# Designing an antibody against a Parasutterella helix-turn-helix regulator

The target is a helix-turn-helix transcriptional regulator from Parasutterella, possibly just one domain of it: MSELNNDTTNIGAGKAAPICGVEGYLTKGSLCAFLGGKEKPLGKSTINDWMKERGFPRPIRLSQTLKLWRVSEVVQWVEAQASANDDYLEEAK

The starting binder is an antibody Fv: VH: EVQLVQSGAEVKKPGESLKISCKGSGYSFTSHSIGWVRQMPGKGLEWMGIIYPSDSDTRYSPSFQGQVTISADKSISTAYLQWSSLKASDTAMYYCARNFGIGNTYYFWGQGTLVTVSS VL: DIQMTQSPSSLSASVGDRVTITCRASQSIDIFVNWYQQKPGKAPKLLIYANSYRASGVPSRFSGSGSGTDFTLTISSLQPEDFATYYCQQMWELPVTFGQGTKVEVK

The site combines a largely hydrophobic helical face, including F34, V71, V75 and V78, with the acidic E79 and a charged loop running from K38 to K40. Antibody residues are marked heavy or light, and all others are the target's. Numbering is sequential along each chain and follows no antibody scheme.

All structures and effects here come from computation, not experiment. Each design mutates the incumbent, the best design so far, and is compared with it.

## The helical face and its charged edges

Q: What do heavy I102M and light L94H do?

A: Heavy I102 packs against F34, V75 and V78, while light L94 touches E39 and hydrogen-bonds to it through the backbone. The design is predicted to bind far more weakly, so the start remains the incumbent. Both new residues keep those partners in a shifted pose, leaving the loss unexplained by contacts.

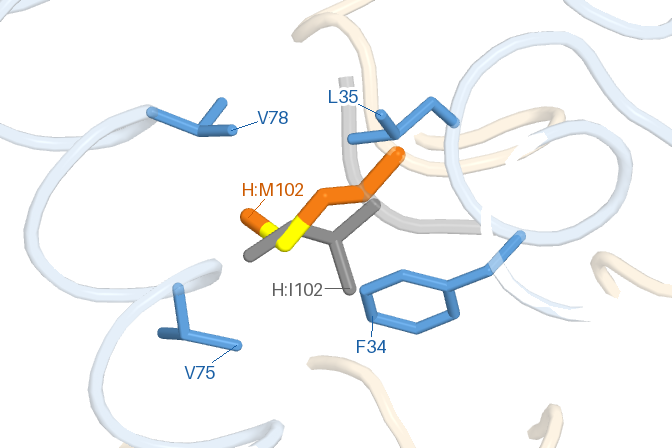
Heavy I102M beside F34, L35, V75 and V78, with the old side chain gray, the new one orange and target residues blue. Dashes in these pictures mark polar contacts in a single prediction; the text goes by what most predictions agree on, which may be fewer bonds.

Q: How do light S56E and light E93K fare?

A: The backbone of light S56 bonds to E79, and light E93 forms a salt bridge with K38, though it also lies near E39. Predicted binding is greatly reduced, and the pair is dropped. The backbone bond survives, but the glutamate brings like charge close to E79, and the lysine cannot pair with K38. Either mismatch could be responsible.

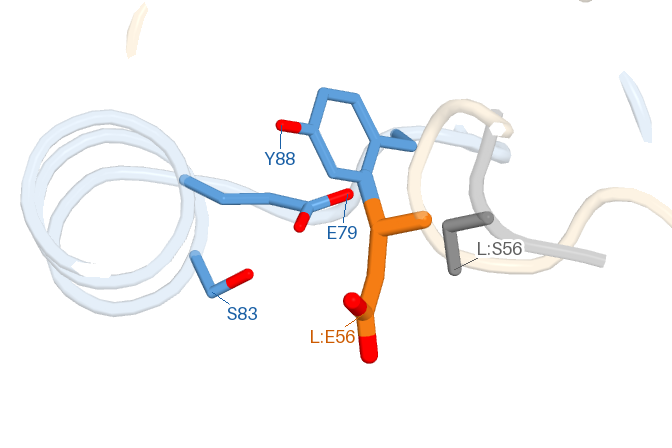
Light S56E with E79, S83 and Y88.

Q: What about heavy R98K with light Y53N?

A: Heavy R98 has no steady target contact, whereas light Y53 lies across V71, S72 and V75. The combination is computed to be unfavorable and is set aside. The lysine makes no steady contact either, and asparagine reaches only V75. Lost ring coverage may outweigh new backbone bonds from the heavy chain to D87 and Y88.

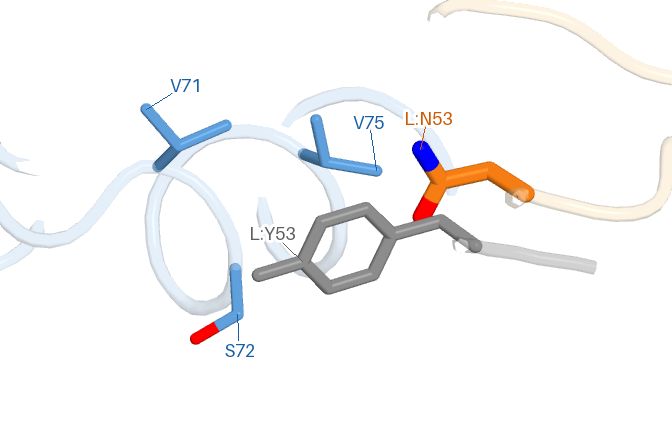
Light Y53N with V71, S72 and V75.

## Heavy CDR3 and its surroundings

Q: What follows from heavy F100M and heavy G101Y?

A: Heavy F100 rests on V78 and A82, and heavy G101 only grazes L35 and V78. Predicted binding is improved, making this the incumbent. Methionine only brushes V78 and E79, but tyrosine reaches L42 and W50. That added hydrophobic contact may help, although the two effects cannot be separated.

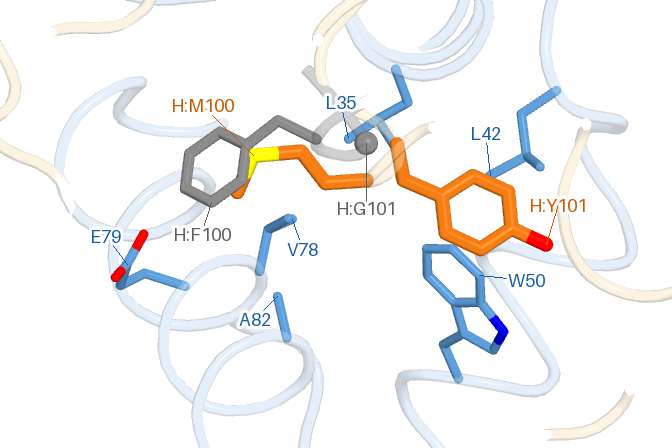
Heavy G101Y and F100M with L35, L42, W50, V78, E79 and A82.

Q: What happens with heavy Y101L and light Y53H?

A: The heavy tyrosine touches L42 and W50, and the light one spans V71, S72 and V75. This design is predicted to bind much worse and is discarded. Leucine keeps only W50, histidine keeps only V75, and light W92 and light E93 lose some contact with K38. Thinner packing in several places is a plausible cause.

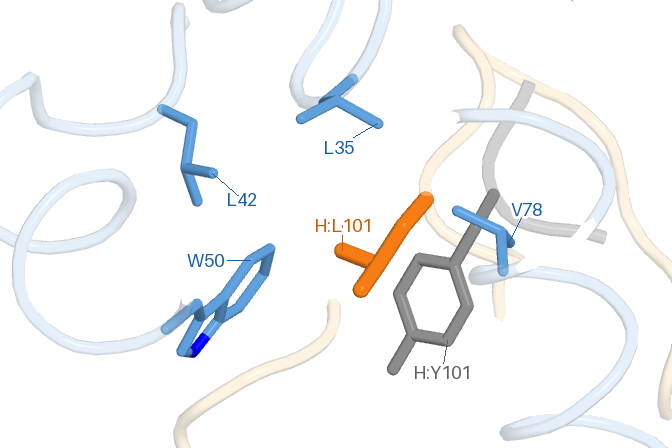
Heavy Y101L with L35, L42, W50 and V78.

Q: How does heavy D57S work with light Y53L?

A: Heavy D57 makes a salt bridge with K40, and light Y53 covers V71, S72 and V75. The pair is predicted to be very harmful, so the incumbent stays. Serine offers K40 only a neutral hydrogen bond, and leucine touches only V75. As the pose moves, heavy Y101 loses L42 and heavy I102 loses V75. Weaker charge pairing and packing probably both matter.

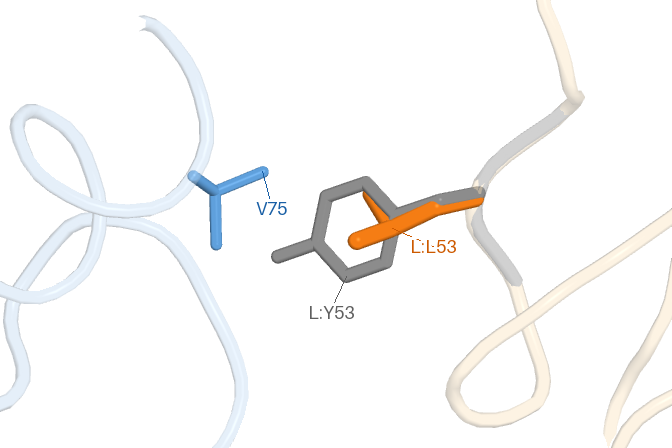
Light Y53L near V75, with the old binder laid onto the new pose.

Q: What is the effect of heavy G103S and light Y49H?

A: Heavy G103 makes backbone-to-backbone hydrogen bonds with F34 and L35. Light Y49, a framework residue, packs against V75 and E79 and hydrogen-bonds to the latter. Predicted binding is sharply reduced, and neither mutation is kept. Histidine preserves the tyrosine's contacts, while serine keeps the L35 bond and gains G36 but loses the F34 bond. Glycine may suit this close backbone approach because it has no side chain to accommodate.

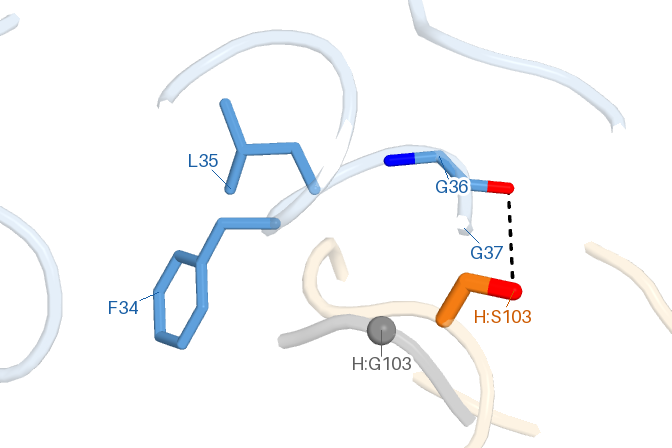
Heavy G103S with F34, L35, G36 and G37.

Q: And heavy I102G together with light Y53L?

A: Between them, heavy I102 and light Y53 cover F34, V71, S72, V75 and V78. The change is computed to be strongly unfavorable and is rejected. No reliable pose emerges, so new contacts cannot be read. Shrinking both side chains presumably removes too much packing from the helical face.

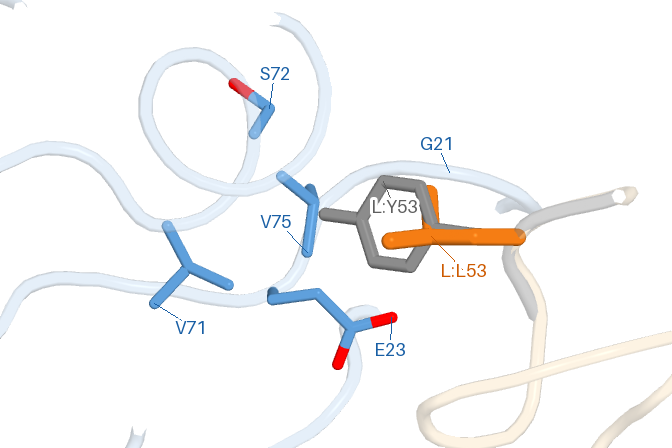
Light Y53L laid onto the earlier pose, with G21, E23, V71, S72 and V75.

Q: What comes of heavy Y101G and light M91F?

A: Heavy Y101 contacts L42 and W50, while light M91 scarcely reaches F34. The design is predicted to bind more tightly and becomes the incumbent. The restored glycine gives up L42 and W50, and light W92 loses A33 and K38. However, light F91 and light A50 now pack against F34, and heavy M100 against E79. Better enclosure of the F34 ring may more than repay the losses, and the heavy tyrosine appears dispensable in this setting.

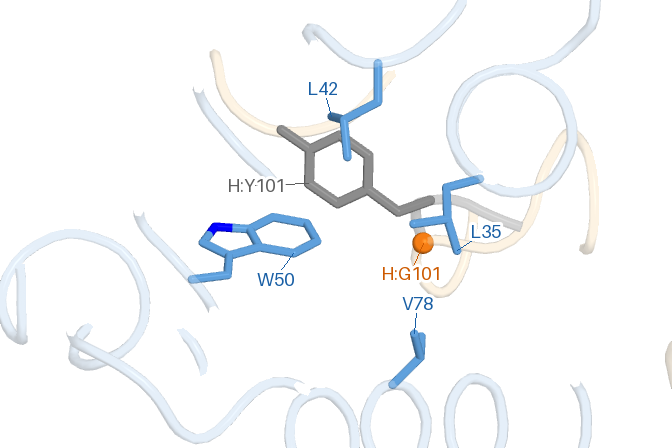
Heavy Y101G with L35, L42, W50 and V78.

## Contacts around V75, F34 and the charged loop

Q: How do light Y53E and light R54Q compare?

A: Light Y53 still spans V71, S72 and V75, and light R54 just skims E79. Predicted binding is reduced, leaving the incumbent in place. Glutamine likewise skims E79, and glutamate retains only V75. Heavy Y52 and heavy N104 gain hydrogen bonds to E39, while light L94 loses its own. A short, charged side chain is probably a poor substitute for a broad ring over two valines.

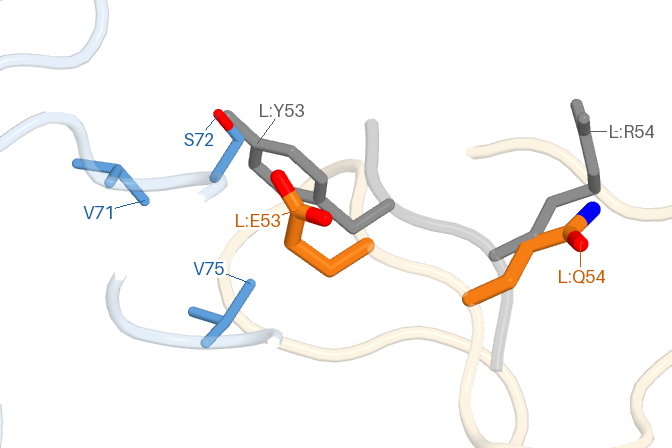
Light Y53E and R54Q with V71, S72 and V75.

Q: What do heavy I102V and light F91I bring?

A: Both original residues touch F34, and heavy I102 also meets V75 and V78. Together the mutations are predicted to be highly harmful, and they are dropped. Valine, one carbon shorter, misses V75, and the new isoleucine has no steady target contact. Hydrophobic character seems insufficient without the right reach and shape.

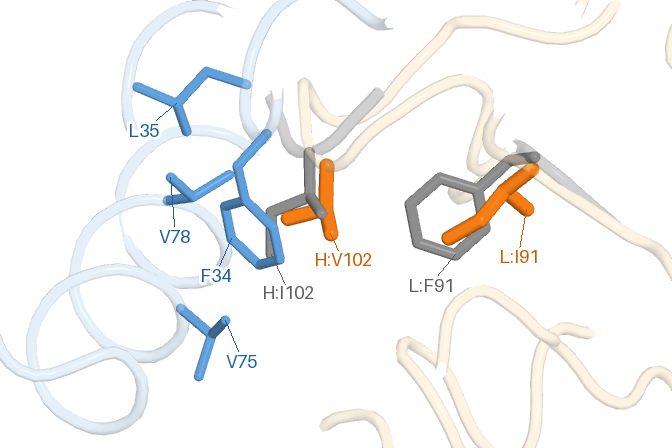
Heavy I102V and light F91I with F34, L35, V75 and V78, the old binder laid onto the new pose.

Q: What if heavy I102V is paired with heavy Y52E?

A: Heavy I102 sits on F34, V75 and V78, and heavy Y52 lies against K40. This design is predicted to bind far worse and goes no further. Its pose is too uncertain to interpret. Glutamate could in principle pair with K40, but it removes a packing ring and may crowd negative charge beside heavy D55 and heavy D57. The shorter valine may contribute too.

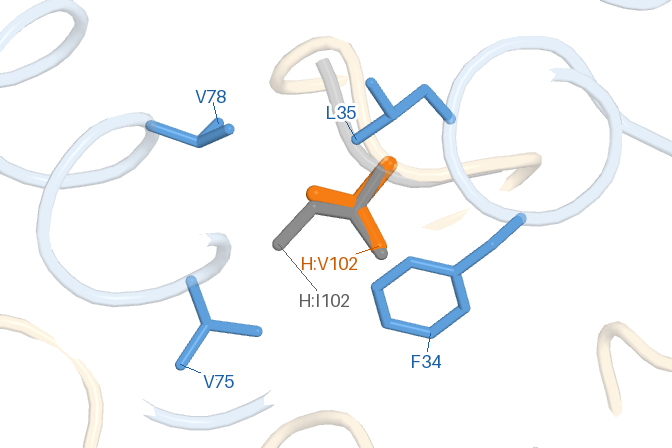
Heavy I102V laid onto the earlier pose, with F34, L35, V75 and V78.

Q: How about heavy Y52L and light E93D?

A: Heavy Y52 packs against K40, and light E93 pairs with K38. The result is computed to be very unfavorable, so the incumbent stands. With no dependable pose, the reasons are tentative: leucine lacks a flat face for the lysine to rest on, and aspartate keeps the charge but may fall short of K38.

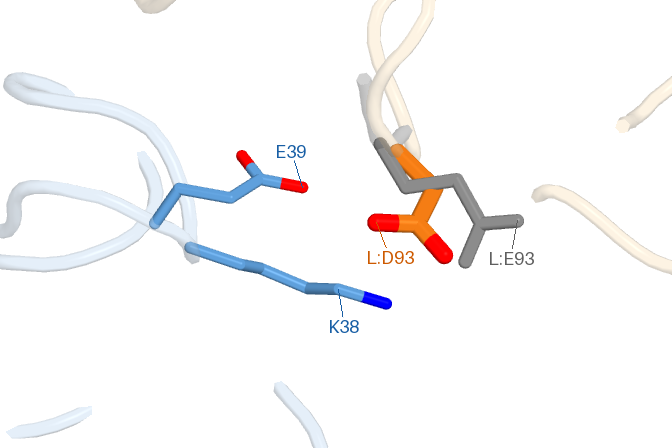
Light E93D laid onto the earlier pose, with K38 and E39.

## Light CDR1 and the E79 edge

Q: What happens with light I31F and light F32Y?

A: Both original residues contact C20, and light F32 also touches F34. The pair is predicted to be helpful, and this design takes over as incumbent. Neither new residue packs against C20, but light F31 reaches F34 and V71, while light Y32 stays on F34. A fuller aromatic cluster around F34 is the likely benefit, though neither mutation is tested alone.

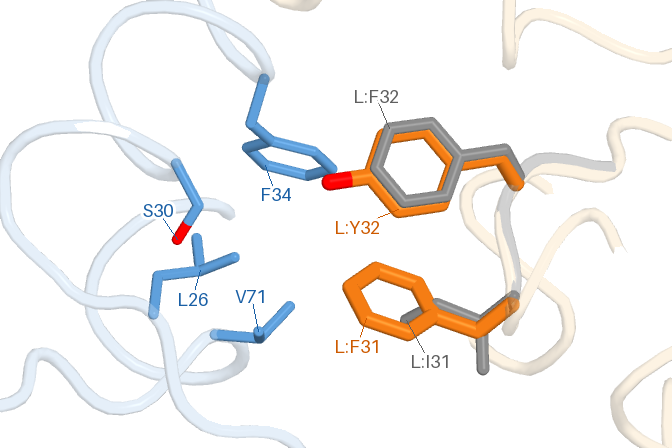
Light I31F and F32Y with L26, S30, F34 and V71, the old binder laid onto the new pose.

Q: What do heavy M100V and light S56L do?

A: Heavy M100 packs against E79, which also takes a backbone hydrogen bond from light S56. The design is predicted to bind more weakly and is not adopted. Valine touches V78 instead of E79, and leucine keeps the backbone bond without adding packing. The contacts do not clearly explain the decline.

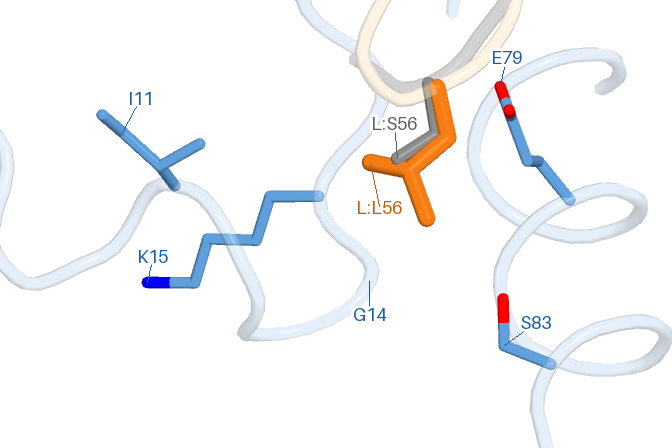
Light S56L with I11, G14, K15, E79 and S83, the old binder laid onto the new pose.

## The resulting antibody

The best design carries heavy F100M and light I31F, F32Y and M91F, with heavy G101 back as it began. It has a confidently modelled interface and is predicted to bind much better than the start.

Its sequence is: VH: EVQLVQSGAEVKKPGESLKISCKGSGYSFTSHSIGWVRQMPGKGLEWMGIIYPSDSDTRYSPSFQGQVTISADKSISTAYLQWSSLKASDTAMYYCARNMGIGNTYYFWGQGTLVTVSS VL: DIQMTQSPSSLSASVGDRVTITCRASQSIDFYVNWYQQKPGKAPKLLIYANSYRASGVPSRFSGSGSGTDFTLTISSLQPEDFATYYCQQFWELPVTFGQGTKVEVK

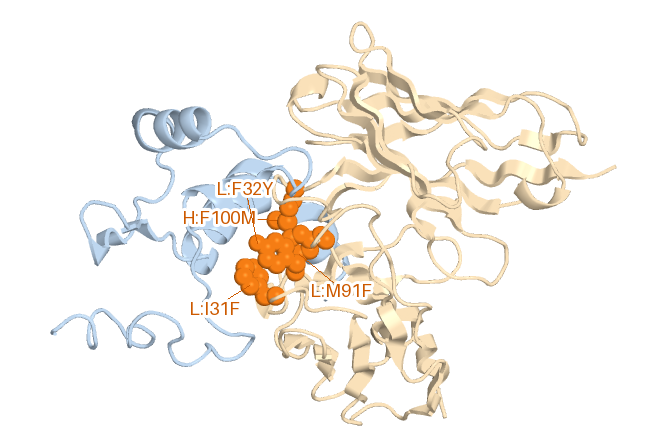
The final complex, with the target pale blue, the binder pale orange and side chains that differ from the start as orange spheres.

## What the target wants

The predictions favor surrounding F34 with aromatic rings, here light F31, Y32 and F91, beside the small light A50. They also favor heavy I102 spanning F34, V75 and V78, heavy G103 bonding to the target's backbone, and light Y53 covering V71, S72 and V75. Every replacement of light Y53 with an interpretable pose keeps only V75.

On the charged loop, the preferred arrangement pairs acids with lysines: heavy D55 and D57 with K40, supported by the heavy Y52 ring, and light E93 with K38. E79 is met by uncharged residues: light Y49, heavy M100 and the backbone of light S56.

The predictions argue against shrinking the side chains on the helical face, giving heavy G103 a side chain, putting an acid beside E79, and shortening or reversing the charge that meets K38. Because every mutation comes with a partner, these preferences remain inferences about individual positions.